The target is a hemerythrin-like metal-binding protein. The site lies on its helices, where one stretch presents Leu79, Asp82, Lys83, Glu86 and Lys87, and another presents Phe109 and Trp113. All structures and outcomes here are model predictions, so experiments could show something different.

Target sequence: MALMVWNDKFSVGVKELDDHHKKLVALVNELHDAMKVGKTKEIMDDIIARLTDYTKFHFLAEEKYMVKYSYPQYTQHKLEHDKFTEKVLQFQKDLKDGKFAISMEIMTFLKDWLINHISGSDKKYGPFFNEHGLK

The binder is a nanobody, numbered sequentially along its chain, and it starts as: QVQLQESGGGLVQAGGSLRLSCAASGRTLSTYIMGWFRQAPGTEREFVAAIFWSSGKTYYADSVKGRFTISIDKAKNTVYLQMNSLKPEDTAVYYCAAEDDRGYNFGFDYWGQGTQVTVSS

The predicted pose of the binder on its target:
């Protein structure tokens, strides 16, 4: 079954950002499913490229609101984003270069990072954004 | 394993400056993120600054922006924290930390013993 299942407890209280999070969950599940059935390298490269691009898009959207509203923990939150972005970019490059294949260790990392980030750091901005009218 | 040793802490008057050093040994740091954290009694550990070893990109907590500068000396495997315009609120034990950016764990894996910085009013 799916590696990740969206649960309403993951909501951060902002519809646009919840929709982004659901898309990220779907992309991680797509990568996991492709790995399990042994899809071609070309298909795996495409999925991780789409995951990478959507991750950057989503992080910029969050950071835009954090800057707009002067979110007090913006810099620490951006550091978390930049760390993950660097790891995903490195996974994408190594996969494309043939240096490794996607494994359950990598899938577990992606799953755990997303759950912890959404349920931890992202949850913290929800009340703050709501206070500024973003819902 | 990476071993981290801080130095340079001490007592300084408000408005003064200190430079903390963190010597790293054991491994090449080329894929590491280096950071400084601080903890005052009765508080949680607080992020101060971080630097990506390879790119030199830096991050600062809002409370220290413009006053503190993180830097690296790759030849000496050393990370610095230059602290200017010190305030009594900066009084804390300062910890150097390291994370291998290529690891599968998220968070700083290696910590120094800490160095005390005391800023008198």
């Amino acid at each position: 079954m799916a590696l990740m299942v969206w649960n309403d407890k993951f909501s951060v209280g902002v519809k646009e950002l919840d929709d982004h999070h659901k898309k990220l969950v779907a992309l991680v599940n797509e990568l996991h499913d492709a790995m399990k059935v042994g899809k071609t390298k070309e298909i795996m490269d495409d999925i991780i490229a789409r995951l990478t691009d959507y991750t950057k898009f989503h992080f910029l959207a969050e950071e835009k609101y954090m800057v707009k509203y002067s979110y007090p923990q913006y810099t620490q939150h951006k550091l978390e984003h930049d760390k993950f972005t660097e790891k995903v970019l490195q996974f994408q490059k190594d996969l494309k270069d043939g240096k490794f294949a996607i494994s359950m260790e990598i899938m577990t990392f992606l799953k755990d990072w997303l759950i912890n980030h959404i349920s931890g750091s992202d949850k913290k901005y929800g009340p703050f954004f709501n206070e500024h009218g973003l819902k | 394993q990476v071993q981290l040793q801080e130095s340079g802490g001490g007592l300084v008057q408000a408005g003064g400056s200190l430079r903390l050093s963190c010597a790293a040994s054991g491994r090449t740091l080329s894929t590491y993120i280096m950071g400084w954290f601080r903890q005052a009694p009765g508080t949680e550990r607080e992020f101060v600054a971080a630097i990506f070893w390879s790119s030199g990109k830096t991050y600062y907590a809002d409370s220290v922006k413009g006053r503190f500068t993180i830097s690296i000396d790759k030849a000496k495997n050393t990370v610095y924290l230059q602290m200017n315009s010190l305030k009594p609120e900066d009084t804390a034990v300062y910890y150097c930390a390291a994370e291998d950016d290529r690891g599968y764990n998220f968070g700083f894996d290696y910590w120094g013993q800490g160095t005390q910085v005391t800023v008198s009013s």

Every trial edits the current lead and is compared with it.

The first trial, p.Phe52Glu in CDR2, gives a poorer predicted binder. The original ring rests against the target's Leu79, Lys83 and Glu86, while the variant cannot be placed reliably. Losing that broad surface and bringing a negative charge near Glu86 probably both hurt.

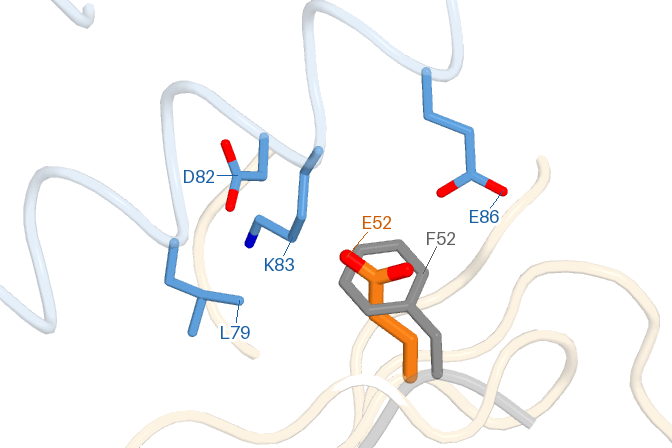
The p.Phe52Glu edit near target Leu79, Asp82, Lys83 and Glu86, with the old side chain gray, the new one orange and target residues blue. These views use one predicted model apiece and draw its polar contacts as dashes; some don't hold up in repeat predictions, and the text doesn't count them.

With p.Tyr59Phe in CDR2 and p.Tyr104Asp in CDR3 together, the modelled interaction gets weaker. In the lead, Tyr59 hydrogen-bonds to target Asp82, and Tyr104 lies against target Phe91 and Glu105. One edit removes a hydroxyl and the other trades a ring for an acid. The variant's pose is uncertain, and either could be responsible.

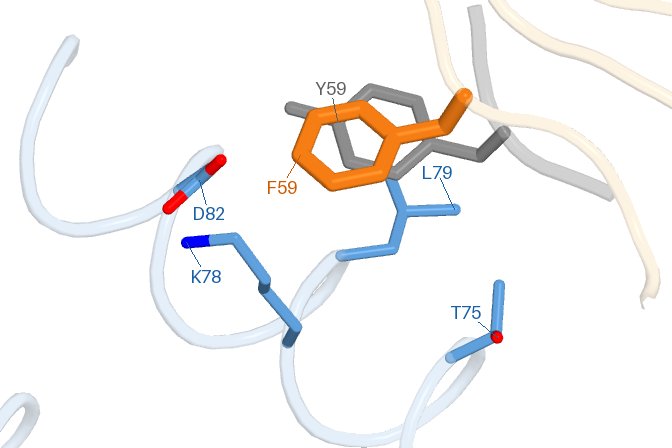
The p.Tyr59Phe edit with target Thr75, Lys78, Leu79 and Asp82.

Next, p.Phe52Tyr leaves predicted binding about the same. The tyrosine only grazes target Leu79, Asp82 and Lys83, but the nanobody's Lys57 is no longer close to the like-charged target Lys78, so the effects may cancel. The lead keeps its phenylalanine.

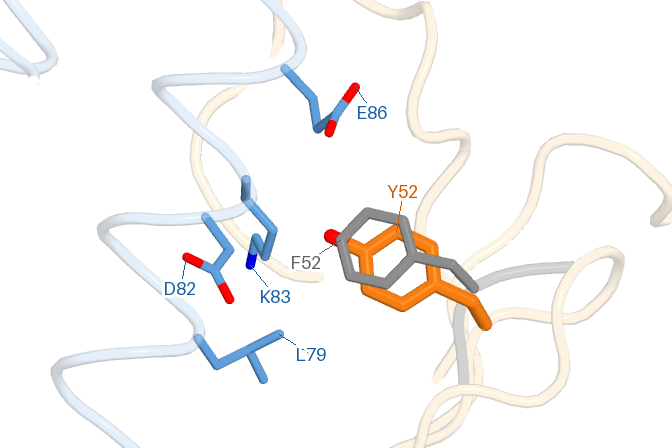
The p.Phe52Tyr edit with target Leu79, Asp82, Lys83 and Glu86.

Tried alone, p.Tyr104His is predicted to bind worse. Tyrosine's contacts with target Phe91 and Glu105 give way to an unresolved binding arrangement. A smaller, more polar ring may cover this partly hydrophobic patch less well.

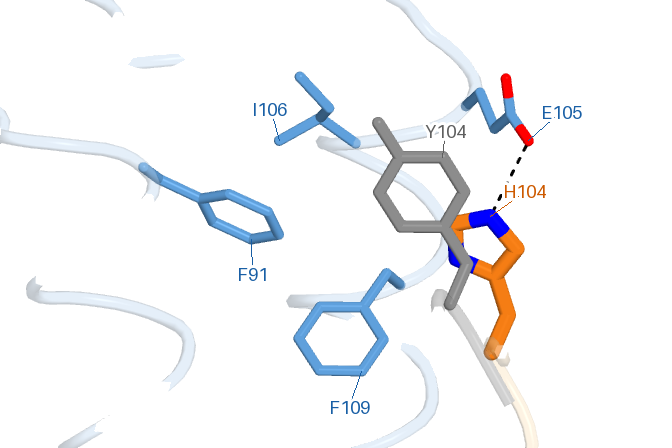
The p.Tyr104His edit with target Phe91, Glu105, Ile106 and Phe109.

In CDR1, p.Ile33Leu is inferior by the score. Isoleucine sits against target Lys83, whereas the leucine variant finds no dependable pose. The two residues are isomers, which suggests that side-chain shape matters here.

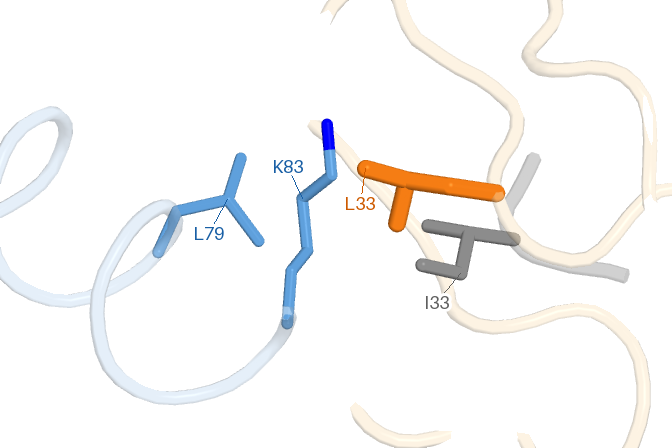
The p.Ile33Leu edit with target Leu79 and Lys83.

When p.Phe52Trp and p.Ser55Arg enter CDR2 together, the modelled interface improves. The larger ring keeps contact with target Lys83 and Glu86 and meets Asp82 in place of Leu79. Ser55 had no steady partner, but arginine forms a salt bridge with Glu86. The nanobody's Tyr59 also gains contact with target Thr75. Both edits join the current lead, though this trial cannot divide the credit.

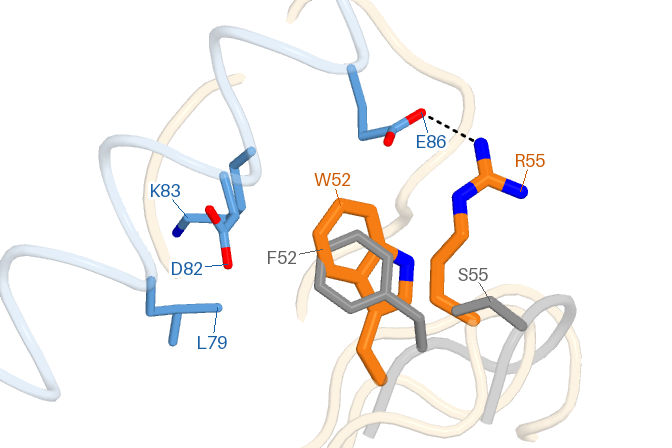
The p.Phe52Trp and p.Ser55Arg edits with target Leu79, Asp82, Lys83 and Glu86.

The CDR3 pair p.Glu99Asp and p.Tyr104Gln makes a far poorer predicted binder. In the lead, Glu99 forms a salt bridge with target Lys83, and Tyr104 now covers target Phe91, Glu105, Ile106 and Phe109. Aspartate may be too short for the bridge, and glutamine has no ring. With no trustworthy pose for the variant, the two explanations stay entangled.

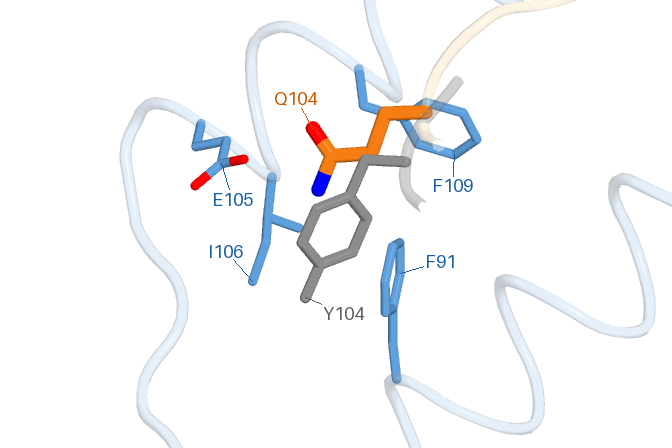
The p.Tyr104Gln edit, laid onto the earlier design's pose, with target Phe91, Glu105, Ile106 and Phe109.

The CDR1 edit p.Thr31Asn is predicted to bind better and is carried forward. Neither residue holds a steady contact with the target, and the nanobody's Lys57 loses its salt bridge to target Asp82. The contacts do not explain this gain.

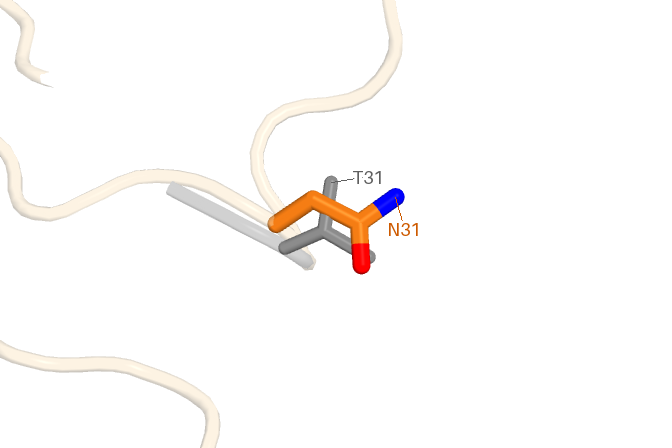
The p.Thr31Asn edit, with no target residue close enough to draw.

With p.Tyr59Ala, the modelled interaction gets much weaker. Tyrosine lies along target Thr75, Leu79 and Asp82 and hydrogen-bonds to the last. Alanine's methyl group can replace neither the ring nor the hydroxyl, which probably explains why the variant cannot be docked with any certainty.

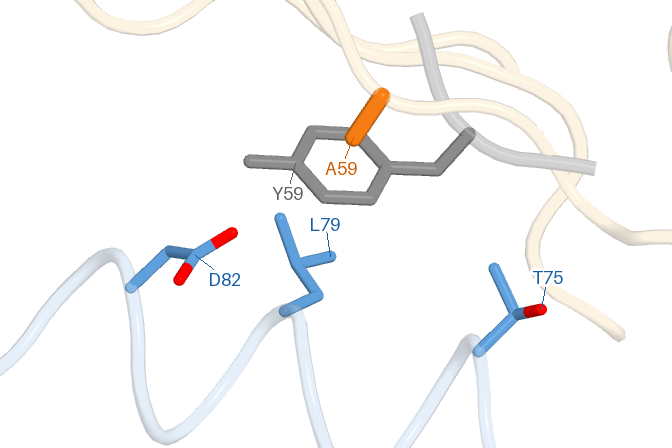
The p.Tyr59Ala edit with target Thr75, Leu79 and Asp82.

Back in CDR1, p.Ile33Thr is far superior by the score and becomes the current lead. Isoleucine simply leaned on target Lys83, while threonine hydrogen-bonds to it. The nanobody's Asp101 also gains a salt bridge to that lysine, and its Tyr59 reaches target Lys78. Threonine keeps the branching near the backbone that leucine lacks and adds a hydroxyl, plausibly giving the buried charge more suitable company.

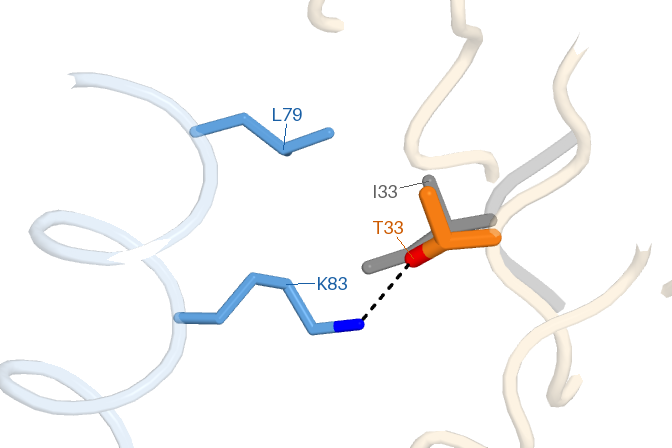
The p.Ile33Thr edit with target Leu79 and Lys83.

After p.Phe106Ser in CDR3, the modelled interface deteriorates. Phenylalanine nestles among target Phe109, Asp112, Trp113 and Asn116, but serine only brushes Trp113. This aromatic patch seems to need a large nonpolar partner.

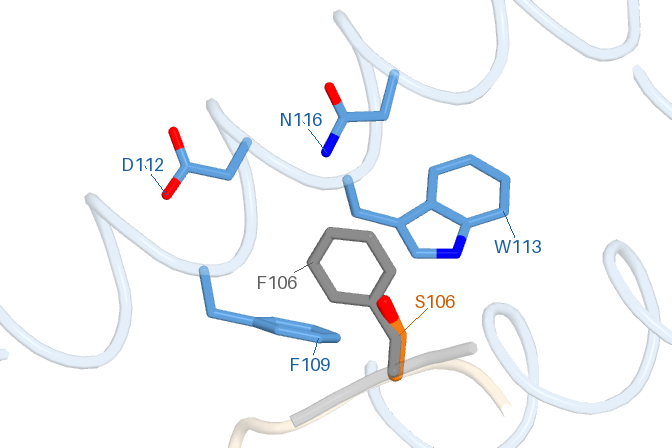
The p.Phe106Ser edit with target Phe109, Asp112, Trp113 and Asn116.

The edit p.Arg55Asn is predicted to bind far worse. Arginine's salt bridge with target Glu86 disappears, and the shorter, neutral asparagine finds no lasting partner. Elsewhere on the nanobody, Thr33 picks up target Leu79 and Tyr59 loses target Lys78. Because this edit comes alone, it supports a contribution from Arg55 itself.

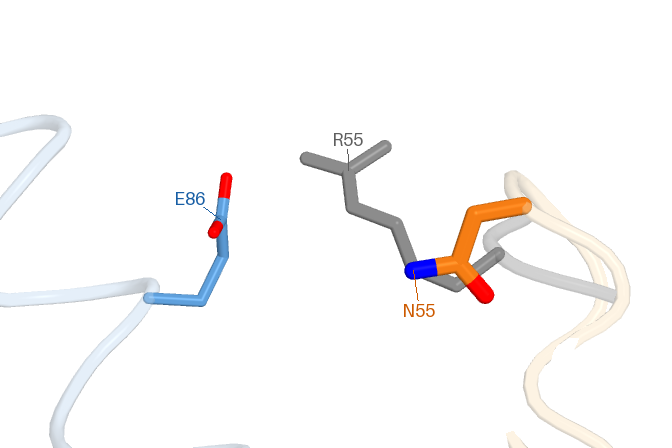
The p.Arg55Asn edit with target Glu86.

Combining p.Tyr104Ile with p.Phe106Glu yields a much poorer predicted binder. Isoleucine touches target Phe109 and Asp112, giving up Phe91, Glu105 and Ile106. Glutamate leaves most of phenylalanine's partners behind and hydrogen-bonds to target Trp113 and His117, but sits near the like-charged Glu80. The nanobody's Tyr59 and Phe108 also each lose a contact. The new bonds apparently cannot offset all this, though neither edit can be singled out.

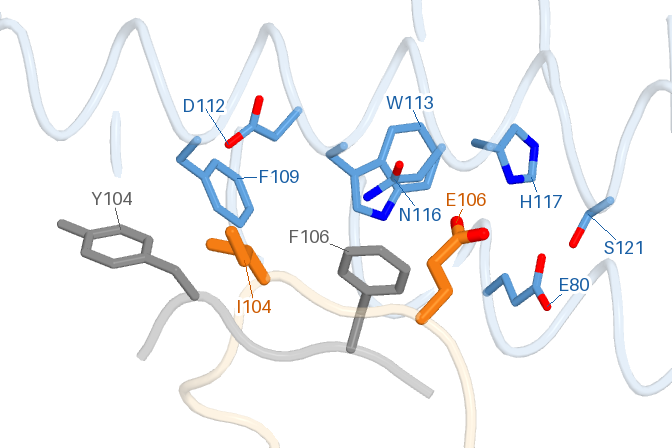
The p.Tyr104Ile and p.Phe106Glu edits, with the old binder laid onto the new pose, near target Glu80, Phe109, Trp113 and His117.

Between those two positions, p.Asn105Lys leaves the modelled interaction essentially unchanged and is not kept. Both side chains merely skim target Lys87 and Phe109, so the added charge probably has little to act on.

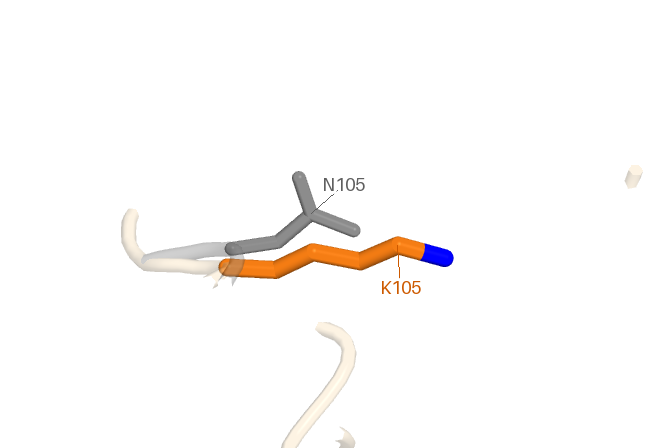
The p.Asn105Lys edit, with no target residue close enough to draw.

With p.Ala50Glu in CDR2, the modelled interface deteriorates sharply. Alanine makes only glancing contact with target Leu79, and the variant has no reliable placement. A longer, charged side chain may be crowded and short of water beside that leucine.

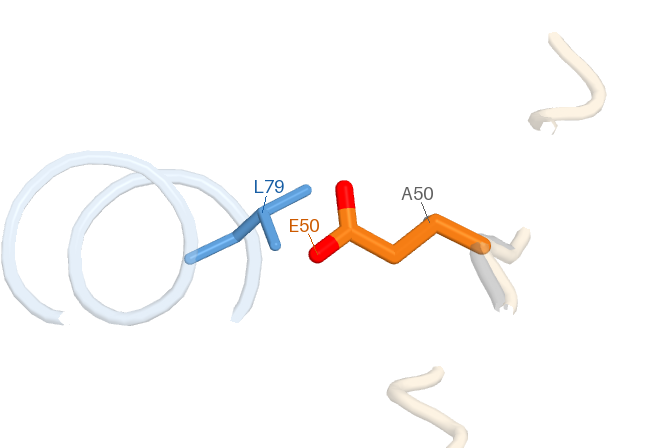
The p.Ala50Glu edit, laid onto the earlier design's pose, with target Leu79.

The CDR3 edit p.Gly103Tyr is far inferior by the score. The backbone hydrogen bond to target Lys87 survives, but the nanobody's Phe106 loses target Phe109 and Asp112. Glycine's small size or flexibility may let the loop seat that ring.

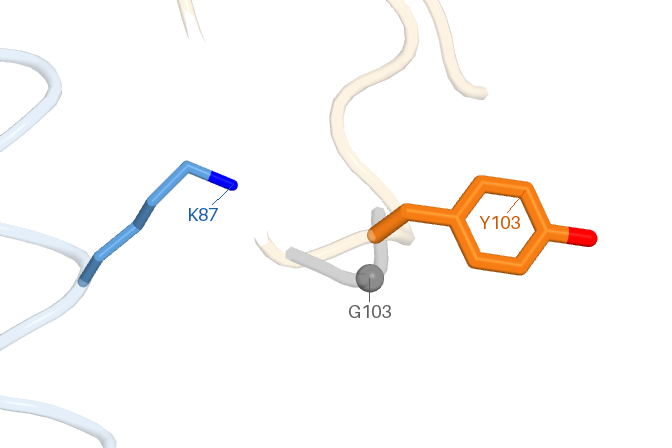
The p.Gly103Tyr edit with target Lys87.

The best design overall carries p.Thr31Asn, p.Ile33Thr, p.Phe52Trp and p.Ser55Arg. It is a far better predicted binder than the start, and its interface is modelled with confidence.

Final sequence: QVQLQESGGGLVQAGGSLRLSCAASGRTLSNYTMGWFRQAPGTEREFVAAIWWSRGKTYYADSVKGRFTISIDKAKNTVYLQMNSLKPEDTAVYYCAAEDDRGYNFGFDYWGQGTQVTVSS

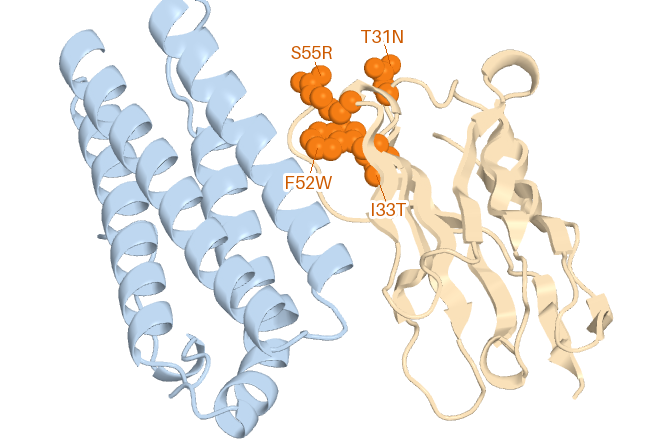
The final complex, with the target pale blue, the binder pale orange and side chains that differ from the start as orange spheres.

Against this target, the predictions favor polar partners for the charged residues. Target Lys83 takes a hydrogen bond from the nanobody's Thr33 and salt bridges from its Glu99 and Asp101, while target Glu86 suits a long, positive side chain at position 55. They also favor aromatic rings on the nanobody: Trp52 over target Asp82, Lys83 and Glu86, Tyr59 along target Leu79 with its hydroxyl on Asp82, Tyr104 against target Phe91 and Phe109, and Phe106 against target Trp113.

The models favor keeping the nanobody's Ala50 and Gly103 small, prefer Asn31 for reasons the contacts leave open, and tolerate lysine at 105. They argue against glutamate at 50 or 52, leucine at 33, and smaller replacements for the rings at 59, 104 and 106.